Editing an antibody against a DUF982 protein

Our target is a DUF982 domain-containing protein from Chelativorans, or possibly one domain of it. Here is its sequence: MENSSFEVPVTIFVGLGFPTSVSSVAEGYALLAEWPYSRRDRAHSIALKACRAALDGMIDAETARGTFVAFARKTGILIPEPVIAARQTKVLGRQVSA

The site combines a largely hydrophobic stretch of strand and loop, a helix bearing acidic side chains, and neighbouring loops. Against it we have an antibody Fv, with heavy and light chains that start as follows: VH: QVQLLESGAELARPGASVKLSCKASGYSFTFSWFQWVRQRPGQGLEWIGAIDPKNGVTRYSQKFKGKATLTADTSSSTASMQLSSLASEDSAVYYCARITPYGEYWGQGTSVTVSS VL: DIQMTQSPSSLSASLGGKVTITCKANQDSGILLAWYQHKPGKGPRLLIYYISRRESGISSRFSGSGSGRDYSFSISNLEPEDAATYYCLQNFKGINTFGGGTKLEIK

The predicted pose of the binder on its target:
């Protein structure tokens, strides 16, 4: 289970919920493992498998993080960055001219 | 999956303190924050505060700073709230909650009655 | 802490009708805005989050909209089960704030 920490936590949020940091592969795996069966899709399957592989030492934590972020974005639980990242969300773009 | 179980009803005198507990079961106790909400008779919901059980970091509504103190014990999977300097205005039902992207878990509510 | 002013405080409507409830923040507070239903003896139930996104399993009769400081929540084609108290909830800088609530009665 070495190298399981993310360099940058993934922050998620729903409802009354509090913005919650997912800081490690183990935490991401726990969330994915508790996800309701009726709402599991391809993005969930990819992220669950990647997190398990990272826990087993087969891939690095940042690779698993990327799949978890994709899952979180698709399901609508990924919190946008704070005000500082506002320029990355301007318009459509992820790009900022500056 | 087991829900949140809150401690029993409290009856207290003005000026006293009480400690409410909320026992969680489940693998993800340290994953999401525990939150506390109260409802006074005939009033709306009031958010009190939250604690991250991973590191003990707390957030409080300004109204409840100094009134409520939140703690969490991962070894017993229990979140606690101490209410101090109780007054009649603190008579309410107090809920603990754990809100996750895949489910909302609410305790059954603990009644606190402050009477002289 | 921000303040959320919710209007109206109570509302009475007929079956099959439509109602709209509003919340206004006292400052720009971002997109972490939700709507909850609360019935006596039960825990609050999430309906809408991120201003307009319905929670899984929530009927399309429920909708939310808004931006800046002004947010609206509507229920169309009212059913008896919609009688409840409704709350907006905003998370801003790690602090949750409920609106004052709107008690909806169905005639």
């Amino acid at each position: 289970m070495e190298n399981s920490s993310f360099e940058v936590p993934v922050t998620i949020f729903v409802g009354l919920g509090f913005p919650t940091s997912v800081s490690s592969v183990a935490e991401g795996y726990a969330l994915l493992a508790e996800w309701p069966y009726s709402r599991r899709d391809r993005a969930h399957s990819i992220a669950l498998k990647a997190c398990r592989a990272a826990l087993d030492g087969m891939i690095d934590a940042e690779t698993a993080r990327g799949t978890f972020v994709a899952f979180a974005r698709k399901t609508g639980i990924l919190i946008p960055e704070p005000v500082i990242a506002a320029r990355q969300t301007k318009v459509l773009g992820r790009q900022v001219s500056a | 999956q087991v829900q949140l179980l809150e401690s029993g009803a409290e009856l207290a005198r003005p000026g006293a303190s009480v400690k409410l507990s909320c026992k969680a079961s489940g693998y993800s106790f340290t994953f999401s924050w525990f939150q506390w909400v109260r409802q006074r008779p005939g009033q709306g919901l009031e958010w009190i505060g939250a604690i991250d059980p991973k590191n003990g970091v707390t957030r409080y509504s300004q109204k409840f700073k100094g009134k409520a103190t939140l703690t969490a014990d991962t070894s017993s999977s229990t979140a606690s709230m101490q209410l101090s300097s109780l007054a009649s205005e603190d008579s309410a039902v107090y809920y603990c909650a754990r809100i996750t992207p895949y489910g909302e878990y609410w305790g059954q509510g603990t009644s606190v009655t402050v009477s002289s | 802490d921000i303040q959320m002013t919710q209007s109206p405080s109570s509302l009475s409507a007929s079956l099959g009708g439509k109602v709209t409830i509003t919340c206004k923040a006292n400052q720009d507070s971002g997109i972490l805005l939700a709507w909850y239903q609360h019935k006596p003896g039960k825990g609050p139930r999430l309906l809408i989050y991120y201003i307009s996104r319905r929670e899984s399993g929530i009927s399309s009769r429920f909708s939310g909209s808004g931006s800046g400081r002004d947010y609206s929540f509507s229920i169309s084609n009212l059913e008896p089960e919609d009688a409840a108290t409704y709350y907006c909830l905003q998370n801003f800088k790690g602090i949750n704030t409920f609106g004052g609530g709107t008690k909806l009665e169905i005639k």

Numbering runs sequentially along each chain. Binder residues are called heavy or light, and each step edits the best design so far, the baseline. Every structure and every effect on binding is inferred from computation, and none is measured.

1. We begin with proline in place of light Ile31, which rests against the target's Pro80. This variant is likely to bind about as well as the baseline, so we keep isoleucine. Proline finds no stable partner, and heavy Phe31 and light Leu32 lose some packing too. The contact with Pro80 seems to contribute little.

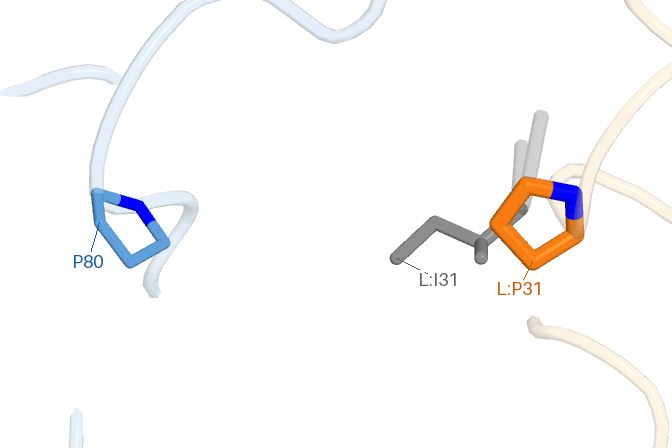
Proline in place of light Ile31 near target Pro80, with the old side chain gray, the new one orange and target residues blue. The close-ups each come from a single predicted structure, whose polar contacts are dashed; only those that persist from model to model count as bonds in the text.

2. Next comes asparagine in place of heavy Ser28, whose backbone hydrogen-bonds to the target's Glu34. Binding is expected to stay level, and the baseline stands. Asparagine only grazes Glu34, which suggests that this hydrogen bond is dispensable here.

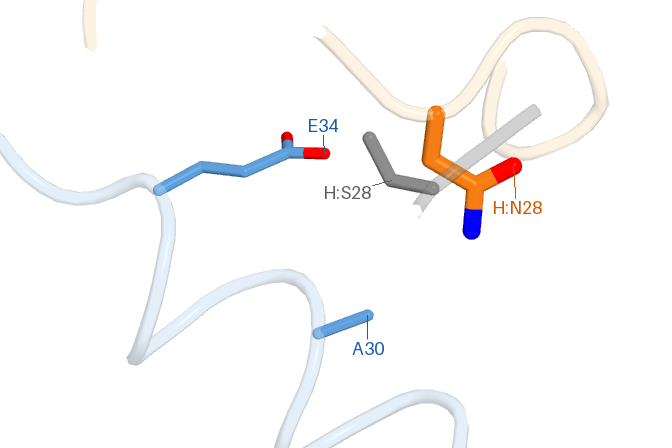
Asparagine in place of heavy Ser28, with target Ala30 and Glu34.

3. Now we put leucine in place of light Asn91, which lies against the target's Pro19. The edit is predicted to be neutral for binding and is left behind. Leucine reaches the target's Phe13 and Phe18 as well as Pro19, but other packing drops away, including heavy Pro101 against target Val14. The gains and losses may cancel.

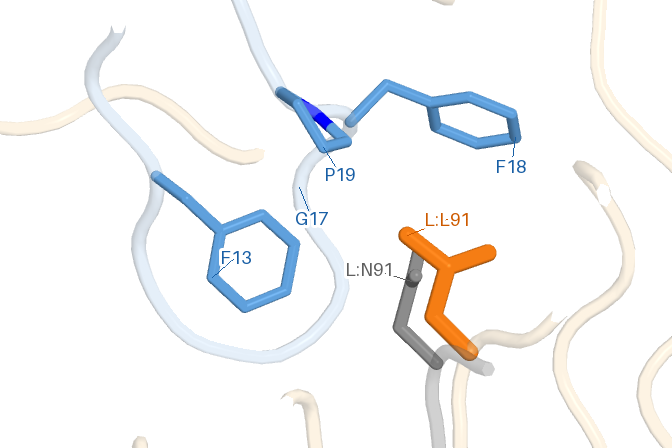
Leucine in place of light Asn91, with target Phe13, Phe18 and Pro19.

4. Take phenylalanine in place of heavy Tyr102. The tyrosine lies along the target's Glu34, Trp35 and Pro36, and hydrogen-bonds to Glu34. The edit may leave the binder equally potent, so tyrosine stays. Phenylalanine keeps the packing and loses that bond, while its backbone bonds to target Arg39. The ring probably matters more than the hydroxyl.

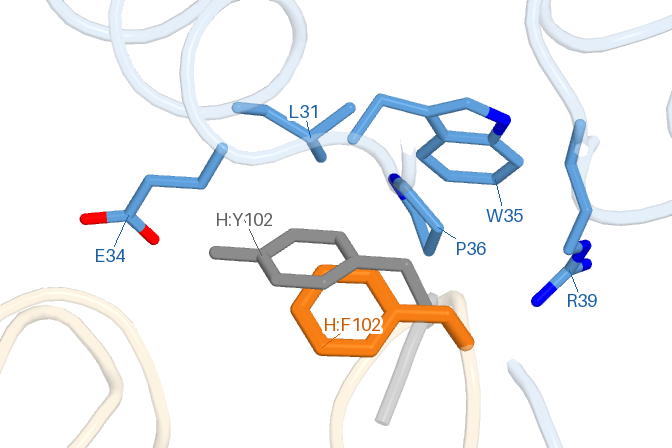
Phenylalanine in place of heavy Tyr102, with target Glu34, Trp35, Pro36 and Arg39.

5. We return to heavy Ser28, with its backbone bond to the target's Glu34, and put arginine in its place. This variant is likely to bind much as the baseline does, and we keep serine. You might expect a salt bridge, but arginine hardly meets Glu34. A nearby opposite charge does not guarantee a pairing.

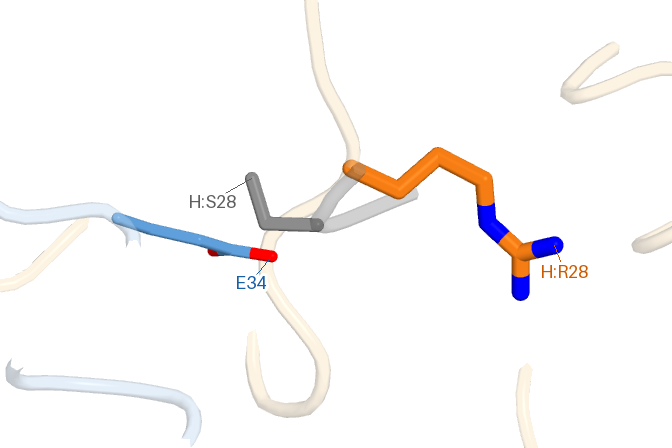
Arginine in place of heavy Ser28 near target Glu34, with the old binder laid onto the new pose.

6. Here is arginine in place of heavy Pro101, which nestles against the target's Val14, Trp35 and Ile77. Binding is expected to decrease, so proline remains. No reliable pose emerges, and we cannot read off new contacts. Plausibly, a long, charged side chain fits poorly among these hydrophobic residues, and the loop may also miss proline's rigidity.

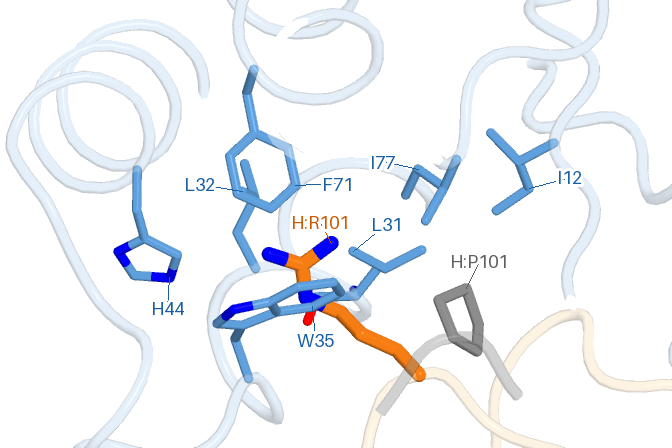
Arginine in place of heavy Pro101, laid onto the earlier design's pose, with target Ile12, Leu31, Trp35 and Ile77.

7. Now consider leucine in place of light Gly94, which only brushes the target's Phe18. The edit is predicted to favor binding, and it gives us a new baseline. Leucine packs against Phe18, and the pose shifts. Heavy Trp33 gains a hydrogen bond to the backbone of target Pro19. Target Leu16 leaves heavy Ile99 and Trp106, meets light Ala34, and bonds through its backbone to light Asn91. Covering the aromatic ring probably helps, though we cannot separate that from the rearrangement.

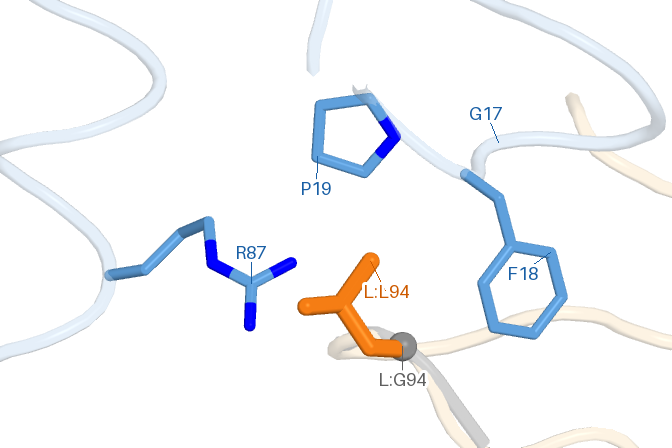
Leucine in place of light Gly94, with target Gly17, Phe18 and Pro19 and the old binder laid onto the new pose.

8. We try lysine in place of light Leu32, which in this pose touches the target's Gly17. The edit may render the binder more potent, and we carry it forward. Lysine packs against target Leu16, perhaps using the hydrocarbon part of its side chain. No salt bridge appears, and a few contacts elsewhere go, including the bond from light Asn91 to Leu16, so the contacts explain the gain only in part.

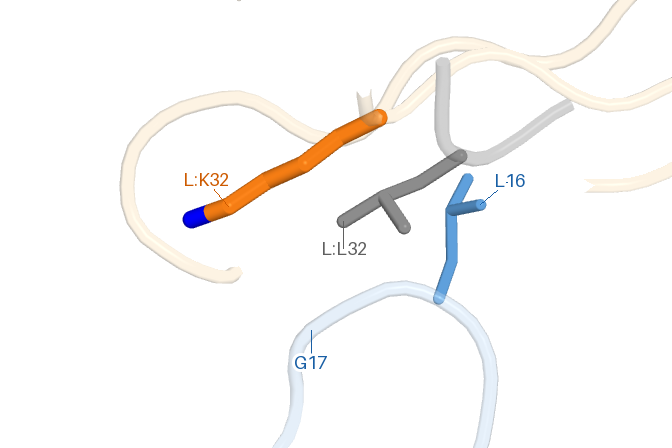
Lysine in place of light Leu32, with target Leu16 and Gly17.

9. Next is methionine in place of light Leu94, now lying against the target's Phe18 and Pro19. This variant is likely to bind about as well as the baseline, so leucine stays. Methionine covers the same residues. The position seems to want hydrophobic bulk, and either shape supplies it.

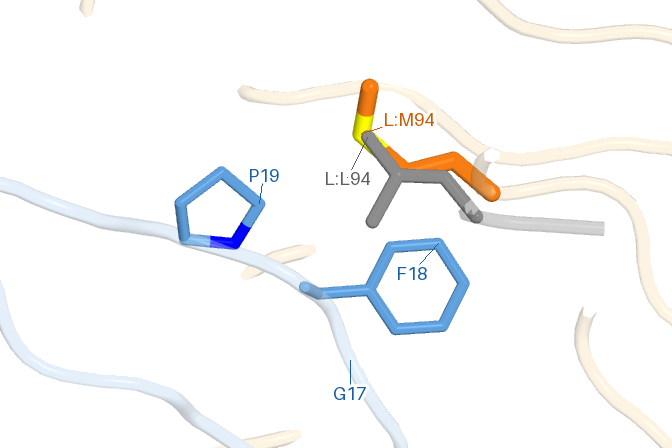
Methionine in place of light Leu94, with target Gly17, Phe18 and Pro19.

10. We put leucine in place of heavy Ile99, which sits against the target's Val14 and Phe18. Binding is expected to increase, and this becomes the baseline. Leucine keeps those partners and adds target Gly15. The two side chains are the same size, so the likely difference is shape: branching farther from the backbone may let leucine settle more closely onto this stretch.

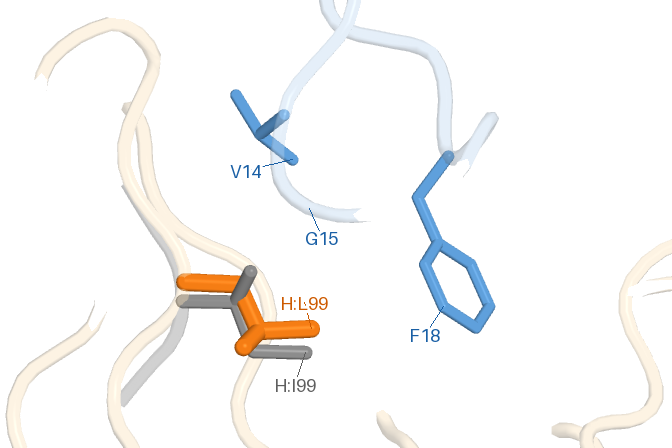
Leucine in place of heavy Ile99, with target Val14, Gly15 and Phe18.

11. Now comes leucine in place of heavy Phe31, whose ring lies against Glu27 and Leu31 on the target's helix. The edit is predicted to be favorable for binding, and we keep it. Leucine holds on to Glu27 and trades target Leu31 for Val22, while the backbone of heavy Tyr27 gains a hydrogen bond to target Glu34. The smaller side chain may let this loop seat better between strand and helix.

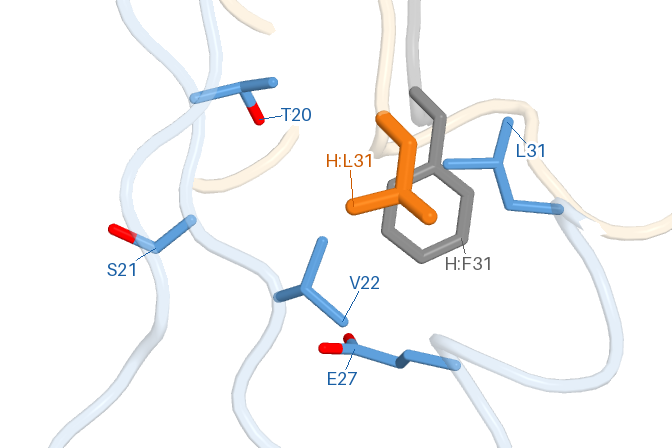
Leucine in place of heavy Phe31, with target Val22, Glu27 and Leu31.

12. Take glycine in place of light Ser29, which scarcely reaches the target's Glu81. The edit may leave potency unchanged, and the baseline stands. Glycine makes no lasting contact, although light Asn91 regains its bond to the backbone of target Leu16. The position is probably too peripheral to matter much.

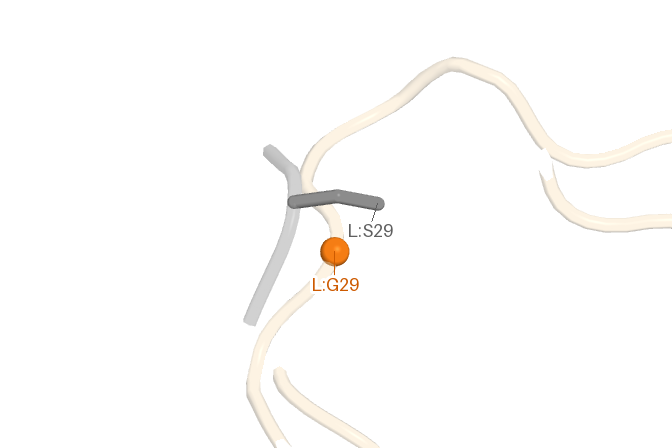
Glycine in place of light Ser29, with no target residue close enough to draw.

13. We try lysine in place of heavy Pro101, now surrounded by the target's Ile12, Val14, Leu31 and Ile77. This variant is likely to bind far less avidly than the baseline, so proline stays. The pose shifts, and lysine gives up that cluster, merely skimming target Trp35. Heavy Trp33 and Tyr102 lose some packing as well. As with arginine, the likely trouble is length and charge where a compact, nonpolar ring fits.

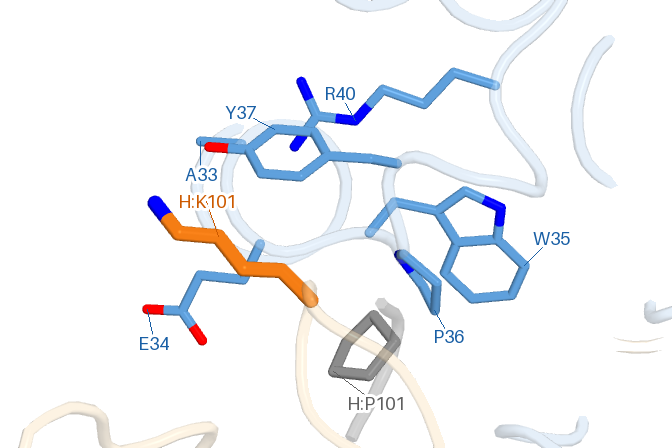
Lysine in place of heavy Pro101, with target Glu34, Trp35 and Pro36 and the old binder laid onto the new pose.

14. Here is threonine in place of heavy Ser28, which now bonds to the target's Glu34 through both backbone and side chain. Binding is expected to hold level, and we keep serine. Threonine retains the side-chain bond, loses the backbone one, and packs against target Ala30 and Leu31. With asparagine and arginine also tolerated earlier, this looks like a permissive position.

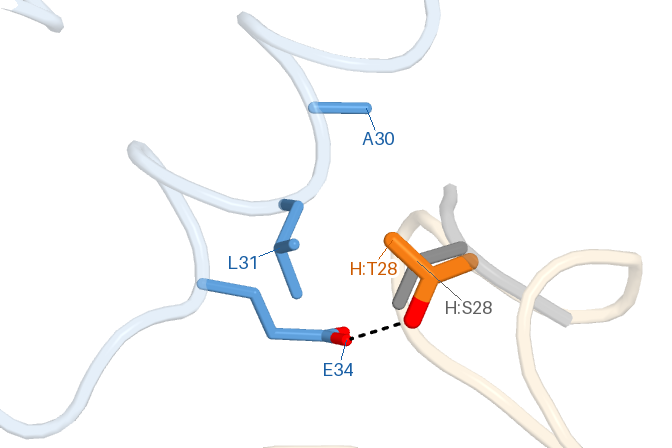
Threonine in place of heavy Ser28, with target Ala30, Leu31 and Glu34.

15. Consider proline in place of heavy Trp33, which spans the target's Val14, Phe18 and Pro19 and hydrogen-bonds to the Pro19 backbone. The edit is predicted to be strongly unfavorable for binding and is dropped. Proline touches only Val14, and heavy Leu99 and Pro101 also lose packing. A new salt bridge from heavy Arg98 to target Glu34 does not make up for it. Losing the broad ring and its hydrogen-bond donor is the likely cause, though proline may also strain the backbone.

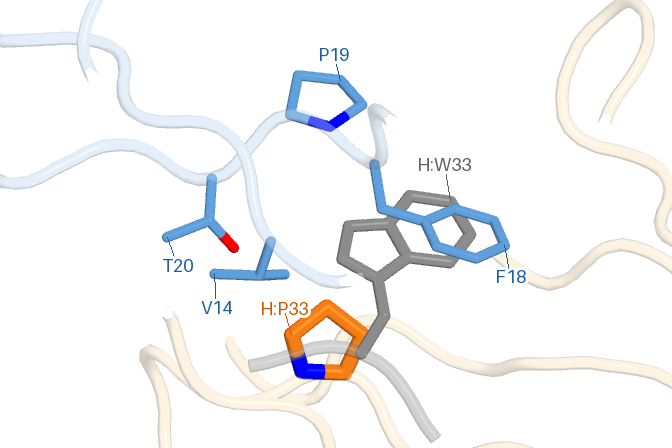
Proline in place of heavy Trp33, with target Val14, Phe18 and Pro19.

16. Next we put phenylalanine in place of light Leu33, which makes only glancing contact with the target's Leu16. The edit may leave the binder just as potent, so the baseline is unchanged. Phenylalanine comes no more into play than leucine did, presumably because the extra bulk is not directed at the target.

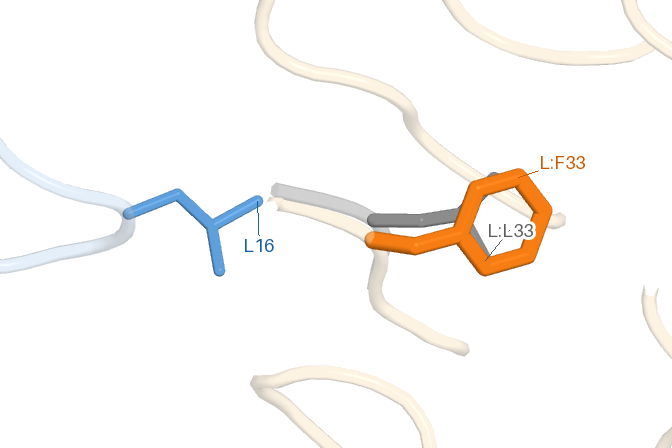
Phenylalanine in place of light Leu33, with target Leu16.

17. We put glutamate in place of heavy Gly26, at the fringe of the target's Glu34. This variant is likely to bind about as well as the baseline, and glycine stays. Glutamate has no consistent partner. Heavy Arg98 forms a salt bridge with Glu34 while heavy Tyr27 loses its backbone bond there, which may be an even trade.

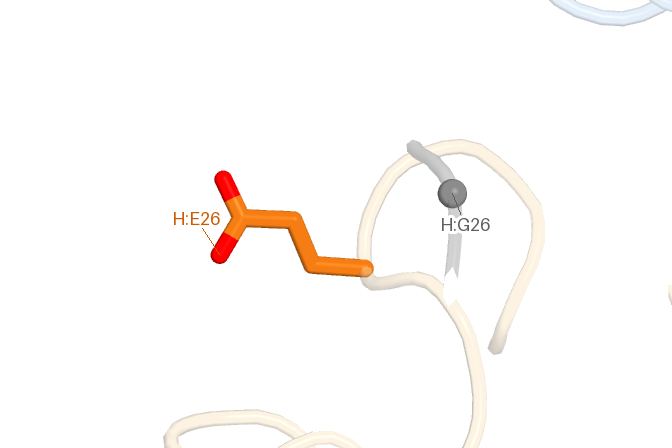
Glutamate in place of heavy Gly26, with the old binder laid onto the new pose and no target residue close enough to draw.

The best design is therefore the one from step 11, with light Leu94, light Lys32, heavy Leu99 and heavy Leu31. It is predicted to bind far better than the start, and its interface is modelled with confidence. Its chains read: VH: QVQLLESGAELARPGASVKLSCKASGYSFTLSWFQWVRQRPGQGLEWIGAIDPKNGVTRYSQKFKGKATLTADTSSSTASMQLSSLASEDSAVYYCARLTPYGEYWGQGTSVTVSS VL: DIQMTQSPSSLSASLGGKVTITCKANQDSGIKLAWYQHKPGKGPRLLIYYISRRESGISSRFSGSGSGRDYSFSISNLEPEDAATYYCLQNFKLINTFGGGTKLEIK

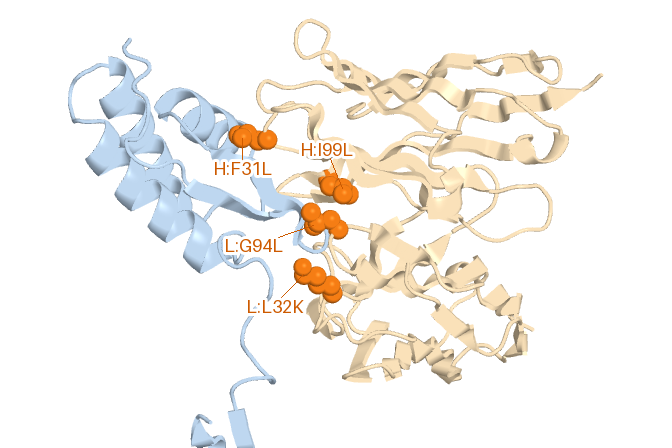
The whole final complex, with the target pale blue, the binder pale orange and the side chains that differ from the start as orange spheres.

So what does this target want? The predictions favor close, nonpolar coverage of its stretch from Val14 to Pro19. That means a broad ring with a hydrogen-bond donor at heavy 33, leucine at heavy 99, and leucine or methionine at light 94. Beside the target's Leu16, they prefer lysine to leucine at light 32.

Toward the helix, they favor compact proline at heavy 101, leucine over phenylalanine at heavy 31, and an aromatic ring at heavy 102. Heavy Lys54 pairs with the target's Glu27, though no step tests that salt bridge.

They argue against long, positively charged side chains at heavy 101 and against replacing heavy Trp33 with proline. The edits tried at heavy 26 and 28 and at light 29, 31, 33 and 91 make little predicted difference. What the predictions mostly reward is a better fit to the target's hydrophobic surface.